# Mutating a minibinder against the human PARP14 macro domain

Target, the macro domain of human PARP14: DSGVYEMKIGSIIFQVASGDITKEEADVIVNSTSNSFNLKAGVSKAILECAGQNVERECSQQAQQRKNDYIITGGGFLRCKNIIHVIGGNDVKSSVSSVLQECEKKNYSSICLPAIGTGNAKQHPDKVAEAIIDAIEDFVQKGSAQSVKKVKVVIFLPQVLDVFYANMKKRE

Starting minibinder: QRARVREYIDAAGAGFKNPAGLESLLFRLLDLINDKKATPEEKEEYEELYDEVEDRLYELYKANPDNEEYRRRFSQ

The two are predicted to dock like this:
Amino acid sequence: DSGVYEMKIGSIIFQVASGDITKEEADVIVNSTSNSFNLKAGVSKAILECAGQNVERECSQQAQQRKNDYIITGGGFLRCKNIIHVIGGNDVKSSVSSVLQECEKKNYSSICLPAIGTGNAKQHPDKVAEAIIDAIEDFVQKGSAQSVKKVKVVIFLPQVLDVFYANMKKRE
Amino acid sequence: QRARVREYIDAAGAGFKNPAGLESLLFRLLDLINDKKATPEEKEEYEELYDEVEDRLYELYKANPDNEEYRRRFSQ
């Protein structure tokens, strides 16, 4: 039950698995955080601690410069080229759409994200799963998927993984 | 209602005895938080309980990296 689940969405391989997102390797790893980009709770704590203080400093500097719906930093000590920090309380579909668009701008092929918004932001896993997959489907339907080939959701809590799996199955 | 939820948290938080039960409680708390009939006072209390359960789950899983259930899941 806890393995990797996979489906194709157009040209994109979409995967979900339970695990520790800080152990993943991808062009982009997504962090679900607060509107001040400094949340250290649950998965966001693990991401910032692993990424290191240069990334934390980038987050603080960008948050001070202007209001942001999301920010992009270096990867620090995570195995990625960039971290995209999204606000977990924002509309998840919009956040994922922004991540996909930013990855296309950089010609990136792989993205790893958590169950955005299911931690401190307290969004319901059913709604988050629907939003994430809808965003990818819309992205493909619009013909926007050129560089992005793989999107993996790495989920800390097994029961949240079950919610994603159920959503995936009803779409197949 | 709140007293029963608090008692469950205290009993479940005594150790790494029932992580699945704590996860189920987290889902129940989300339902309570998002119930349109919840007063602001009730919602605040449920959110505090939610944070406690979530923190407990992260501590349990992180403190027990050799836990067979957790290790099997991450090694696949």

Every structure and outcome here reflects a computed view of the interface, not a laboratory measurement.

## Round 1: valine in place of Glu23

Q: Does predicted binding rise after this mutation in the binder?

A: No, it falls. The binder's Glu23, on helix 2, rests against target Leu157, Pro158 and Gln159 and hydrogen-bonds to the Gln159 backbone. Valine cannot make that bond, but the mutant has no reliable placement, so the cause is uncertain. The starting design remains the running best.

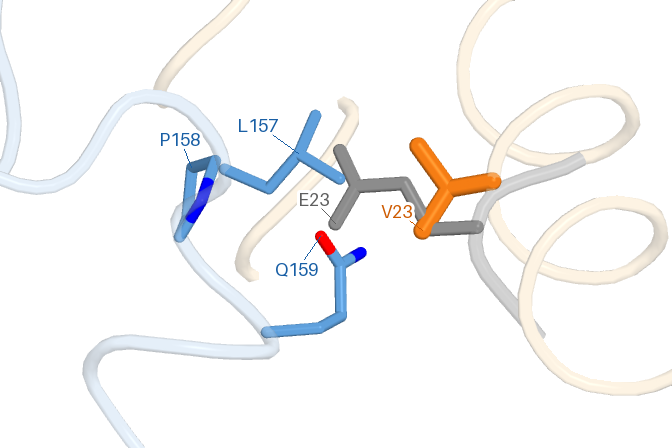
Valine in place of Glu23 near target Leu157, Pro158 and Gln159, with the old side chain gray, the new one orange and target residues blue. Each close-up shows one of several predicted models, with close polar atoms joined by dashes; the text goes by what most predictions agree on, which may be fewer bonds.

## Round 2: histidine in place of Asn34, alanine in place of Glu45, phenylalanine in place of Tyr70

Q: Should I prioritize this variant when choosing binders to make?

A: Yes, predicted binding rises, and all three mutations carry forward. Asn34 only grazes target Lys122, whereas His34 hydrogen-bonds to its backbone and lies against target His124. Binder Ala45 and Phe70 make no lasting contact, so histidine is the likeliest contributor, though it is not tested alone.

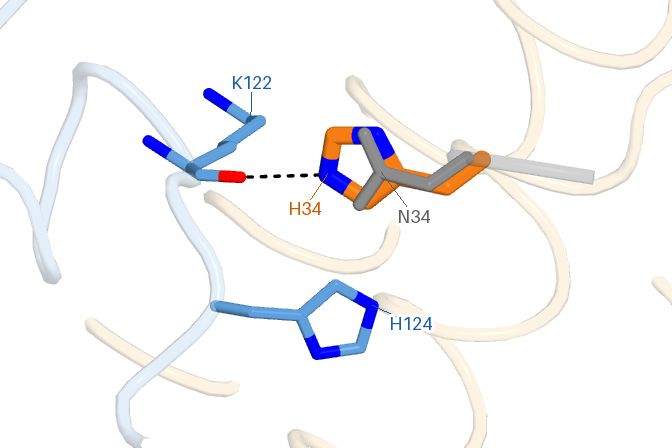
Histidine in place of Asn34, with target Lys122 and His124.

## Round 3: threonine in place of Glu23, phenylalanine in place of both Tyr50 and Tyr61

Q: What consequence do these mutations have for binding?

A: Modelled binding becomes stronger, making this the running best. Thr23 and Phe50 give up hydrogen bonds to the target backbone, but Thr23 still meets target Gln159, and Phe50 touches target Gly119 and Lys122. Phe61 keeps target Phe156 while trading Leu157 and Pro158 for Gly19 and Asp20.

The binder shifts, and its Arg72 gains a salt bridge to target Asp162. Removing the hydroxyls may let the rings settle better, but the three effects cannot be separated.

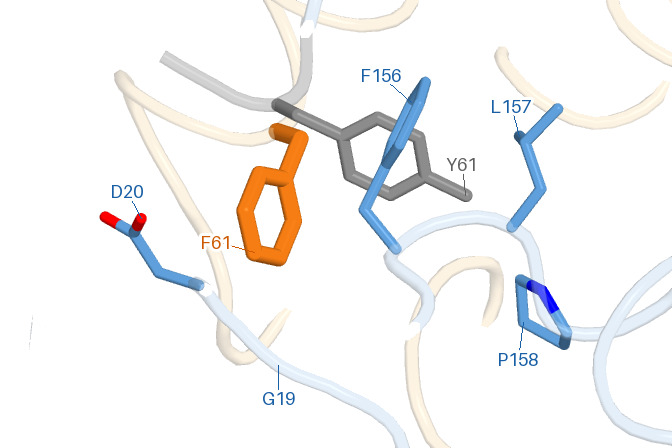
Phenylalanine in place of Tyr61, with target Gly19, Asp20, Phe156, Leu157 and Pro158.

## Round 4: phenylalanine in place of Tyr58, arginine in place of Lys62, alanine in place of Phe74

Q: Is binding expected to rise?

A: No, it is expected to fall, and the running best stands. Phe58 keeps the tyrosine's contacts. Arg62 forms a salt bridge with target Glu49 but approaches the like-charged Lys45. Ala74 makes a backbone hydrogen bond to target Ser2, yet loses the ring's packing against target Gly3, Val4, Tyr5, Leu161 and Tyr165. Uncovering that largely nonpolar patch is a plausible cost.

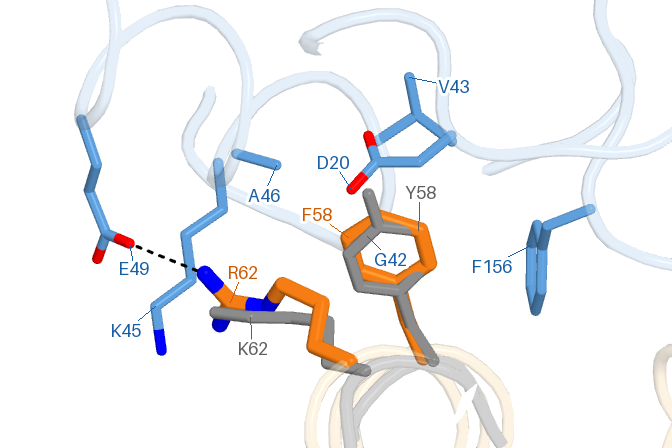
Phenylalanine in place of Tyr58 and arginine in place of Lys62, near target Val43, Lys45, Glu49 and Phe156.

## Round 5: threonine in place of Leu30

Q: Does this mutation deserve priority?

A: No, predicted binding falls, so leucine stays. Leu30 spans target Lys122 and His124, while the shorter, more polar threonine reaches only His124. Some contacts form elsewhere, but binder Leu57, Tyr58 and Phe61 each lose one, suggesting that leucine also helps seat helix 3.

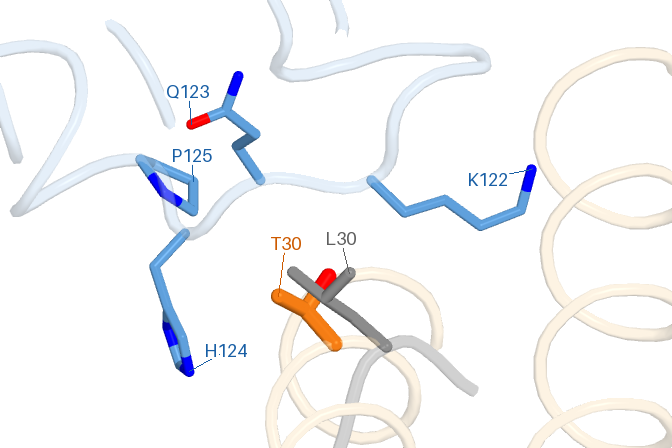
Threonine in place of Leu30, with target Lys122, Gln123, His124 and Pro125.

## Round 6: glutamate in place of Ile33, tyrosine in place of Glu47, glutamine in place of Tyr58, tryptophan in place of Phe74

Q: How do these mutations affect binding?

A: Computed binding becomes far weaker, and none is kept. In the running best, Ile33 and Glu47 touch target Lys122, Tyr58 covers target Gly42, Val43, Ala46 and Phe156, and Phe74 occupies the patch around target Tyr5. Altering three contact regions together may be too disruptive, but no dependable pose emerges to show which matters most.

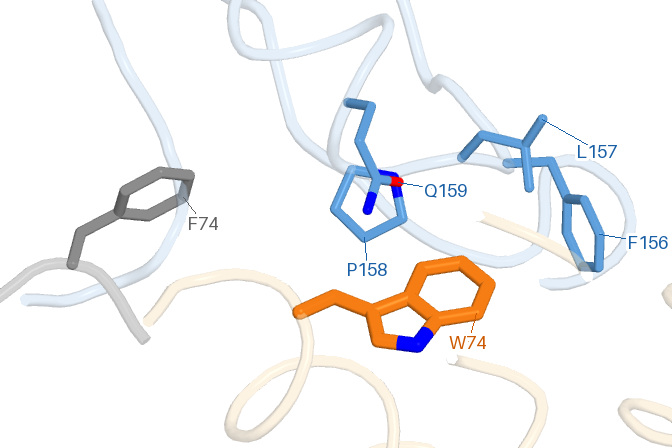
Tryptophan in place of Phe74 near target Phe156 to Gln159, with the old binder laid onto the new pose.

## Round 7: phenylalanine in place of Leu26, serine in place of both Phe27 and Glu54, methionine in place of Ser75

Q: Does modelled binding rise with this set?

A: No, it stays about flat, and the set is dropped. Ser27 lets go of target Gln159 and Val160, but in a shifted pose Phe26 picks up both, plus target Leu157. One ring seems to stand in for the other. Met75 also reaches target Gln159, while Ser54 has no stable partner.

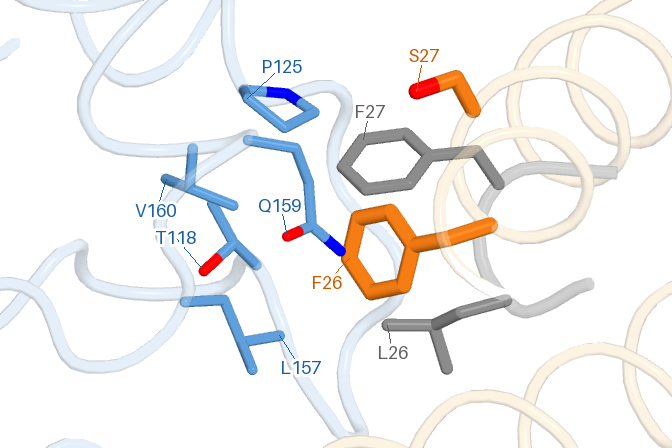
Phenylalanine in place of Leu26 and serine in place of Phe27, near target Leu157, Gln159 and Val160.

## Round 8: tyrosine in place of Glu54, valine in place of Phe70, isoleucine in place of Arg72

Q: Should I favor this combination?

A: There is no particular reason to, as predicted binding is essentially unchanged. Tyr54 gains packing against target Gly42, Gly119 and Phe156, and Val70 and Ile72 meet target Val4 as the binder moves. However, the salt bridge to target Asp162 disappears, and binder Phe74 leaves target Gly3, Val4 and Tyr5. Gains and losses appear to cancel, and the running best stays.

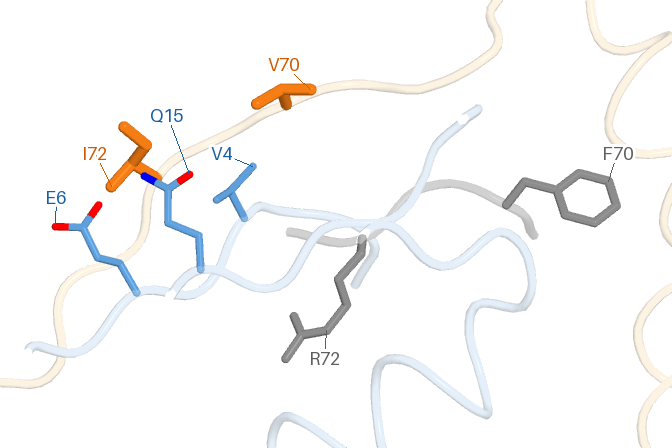
Isoleucine in place of Arg72 and valine in place of Phe70 near target Val4, Glu6 and Gln15, with the old binder overlaid on the new pose.

## Round 9: glutamate in place of Gly13, histidine in place of Glu54, phenylalanine in place of Tyr58

Q: What do these mutations do to binding?

A: Little or nothing is predicted to change, so they are set aside. His54 settles against target Gly119 and Phe156, which glutamate only brushes. Phe58 preserves the existing contacts, and Glu13 is off the interface. Binder Arg72 loses its salt bridge to target Asp162, perhaps offsetting the added packing.

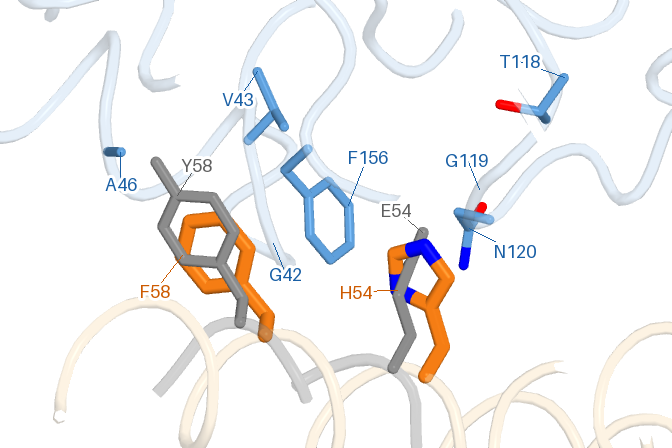
Phenylalanine in place of Tyr58 and histidine in place of Glu54, near target Gly42, Val43, Ala46, Gly119 and Phe156.

## Round 10: alanine in place of both Thr23 and Phe74, histidine in place of Glu54, tyrosine in place of Phe61

Q: Does computed binding go up?

A: No, it stays roughly level, and the running best holds. Ala23 still touches target Gln159, His54 meets target Gly119, and Ala74 disengages. The pose shifts, with Tyr61 lying along target Phe156, Leu157 and Pro158 and hydrogen-bonding to Gln159. This different seating may compensate for the missing Phe74 ring.

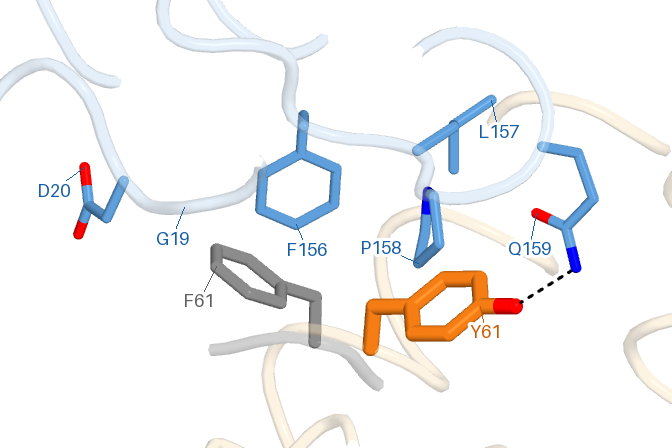
Tyrosine in place of Phe61, with target Gly19, Asp20 and Phe156 to Gln159.

## Round 11: methionine in place of Arg4

Q: Is this mutation worth prioritizing?

A: Not especially, since expected binding is about the same, and arginine is retained. Neither side chain at this position on the binder's helix 1 stays in touch with the target, which fits the neutral result.

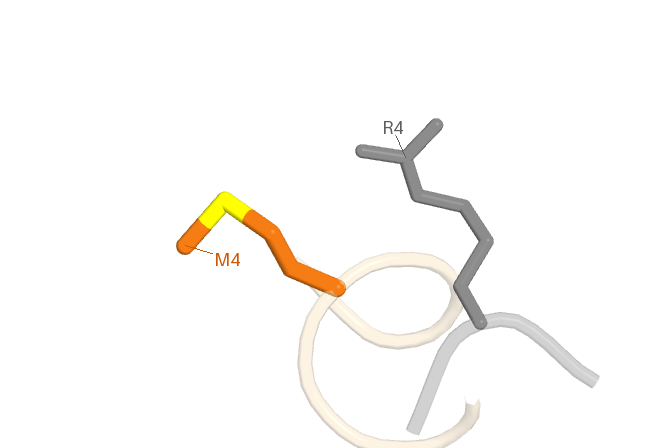
Methionine in place of Arg4, with the old binder laid onto the new pose and no target residue close enough to draw.

## Round 12: glutamine in place of Ile33, tryptophan in place of Glu69, leucine in place of Phe74

Q: What is the consequence for binding?

A: It is predicted to weaken, so the mutations are discarded. Gln33 keeps contact with target Lys122, and Trp69 leans on target Pro158. Leu74 sits by target Pro158, Leu161 and Asp162, abandoning most of the phenylalanine's patch, while binder Arg72 loses its salt bridge. These losses in the binder's tail probably outweigh the new contacts.

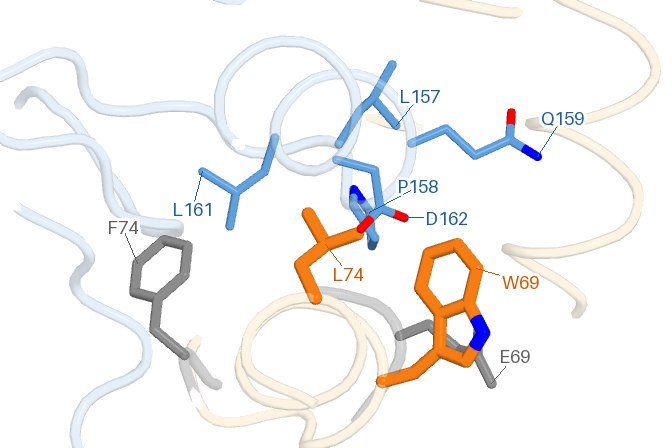
Leucine in place of Phe74 and tryptophan in place of Glu69 near target Pro158, Leu161 and Asp162, with the old binder overlaid on the new pose.

## Round 13: tyrosine in place of Phe74

Q: Does predicted binding rise after this mutation?

A: No, it falls steeply, and Phe74 stays. Tyr74 leaves the patch around target Val4, Tyr5 and Tyr165 for Leu157 and Pro158. The whole binder shifts, pulling its Phe61 off target Gly19 and Asp20. Only a hydroxyl is added, so the patch may lack the room or the hydrogen-bond partner that a buried polar group needs.

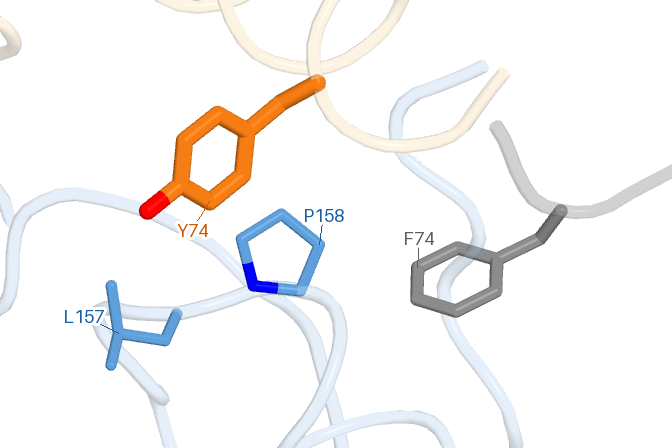
Tyrosine in place of Phe74 near target Leu157 and Pro158, with the old binder laid onto the new pose.

## Round 14: tryptophan in place of Lys62, methionine in place of Arg72, leucine in place of Phe74

Q: Should I make this variant ahead of the running best?

A: No, modelled binding falls, and nothing carries forward. Trp62 gains target Ala46, but uncharged Met72 loses target Leu161 and the salt bridge to Asp162. In the altered pose, Leu74 touches only target Pro158. A loosened tail is again a likely explanation, though no single mutation can be blamed.

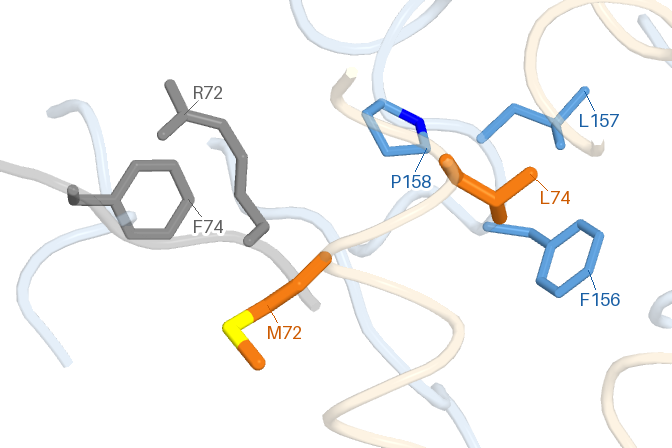
Leucine in place of Phe74 and methionine in place of Arg72 near target Phe156, Leu157 and Pro158, with the old binder overlaid on the new pose.

## Round 15: glutamate in place of Ala11, aspartate in place of Lys17, histidine in place of Glu54, arginine in place of Lys62

Q: What effect does this set have on binding?

A: Predicted binding becomes stronger, and all four mutations join the running best. His54 lays its ring against target Gly119 and Phe156, and binder Leu57 and Phe70 also gain contact with Phe156. Glu11, Asp17 and Arg62 have no persistent target partners. Closer packing around Phe156 may explain the gain, but His54 brings no net benefit in rounds 9 and 10, so credit belongs to the combination.

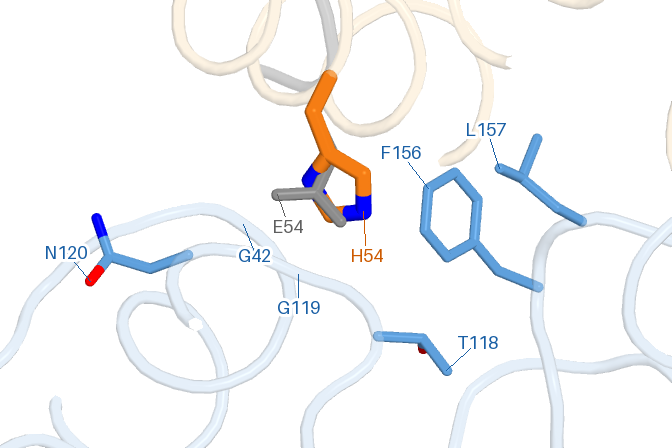
Histidine in place of Glu54, near target Thr118, Gly119, Asn120 and Phe156.

## Round 16: methionine in place of Tyr58

Q: Is binding computed to rise?

A: No, it is computed to fall sharply, and the mutation is dropped. Met58 retains target Gly42, Val43 and Phe156 but misses Ala46. Binder Asp55 loses its hydrogen bond to the target's Gly42 backbone, and binder Phe50 and Leu57 lose packing. Despite new contacts elsewhere, a flexible chain apparently cannot brace helix 3 as a flat ring does.

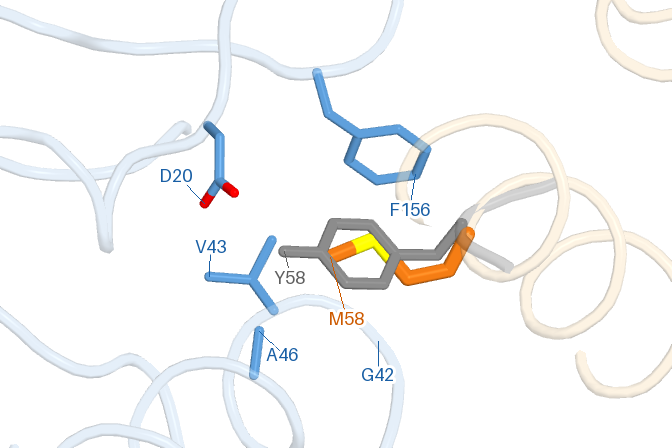
Methionine in place of Tyr58, with target Asp20, Gly42, Val43, Ala46 and Phe156.

## Round 17: phenylalanine in place of Tyr58

Q: Should I prioritize this mutation?

A: Yes, modestly: predicted binding rises slightly, and this becomes the running best. Phe58 covers the same target Gly42, Val43, Ala46 and Phe156, suggesting that the ring matters and the hydroxyl is dispensable. Binder Phe70 slips off target Phe156, and the contacts do not explain the small gain.

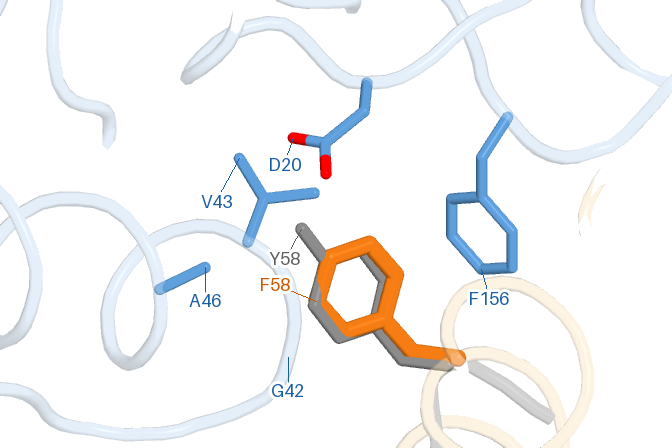
Phenylalanine in place of Tyr58, with target Asp20, Gly42, Val43, Ala46 and Phe156.

## Round 18: glutamate in place of Thr23, tyrosine in place of Phe58, leucine in place of Phe74

Q: What happens to binding with these mutations?

A: Modelled binding becomes weaker, and the running best stands. Glu23 recovers its hydrogen bond to the target's Gln159 backbone, and Tyr58 keeps the same neighbors. Leu74 stays on the phenylalanine's patch but no longer reaches target Gly3. Leucine may fill the site less well, although the other two mutations reverse earlier accepted changes and could share the cost.

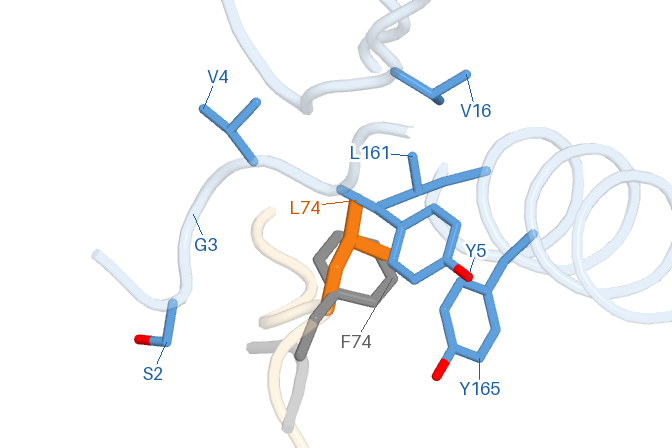
Leucine in place of Phe74, near target Ser2, Gly3, Val4, Tyr5, Leu161 and Tyr165.

## The resulting design and what the target wants

The best design overall comes from round 17 and also carries the mutations of rounds 2, 3 and 15. It is predicted to bind far better than the start, with a confidently modelled interface.

Final sequence: QRARVREYIDEAGAGFDNPAGLTSLLFRLLDLIHDKKATPEEKEAYEELFDEVHDRLFELFRANPDNEEFRRRFSQ

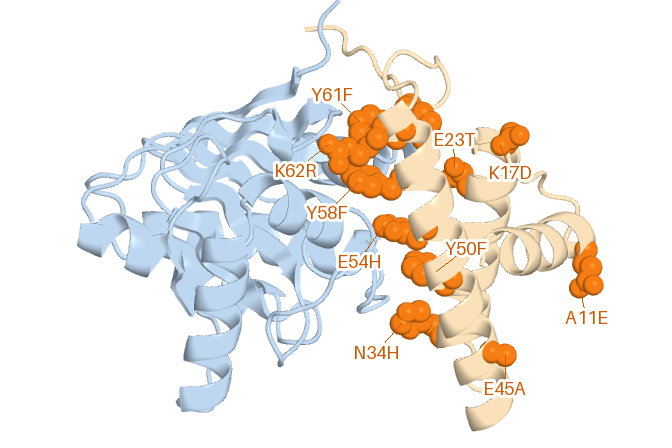
The whole final complex, with the target pale blue, the binder pale orange and side chains that differ from the start as orange spheres.

The predictions favor aromatic rings at two binder positions above all. Position 58 suits phenylalanine, with tyrosine close behind, against target Gly42, Val43, Ala46 and Phe156. Position 74 suits phenylalanine against target Gly3, Val4, Tyr5, Leu161 and Tyr165, with binder Arg72 pairing with target Asp162 nearby.

Around target Lys122, the favored design uses nonpolar Leu30, Ile33 and Phe50 for packing, Asp51 for a salt bridge and His34 for a hydrogen bond to the backbone. Binder His54 and Phe61 add rings beside target Phe156, and binder Phe27 covers target Gln159 and Val160, although support for these rings comes only from combined mutations.

The predictions argue against methionine at binder position 58, tyrosine at 74, threonine at 30 and valine at 23. Shrinking Phe74 usually accompanies weaker predicted binding, and new contacts tend to bring no net gain when the binder's tail loses its hold in exchange.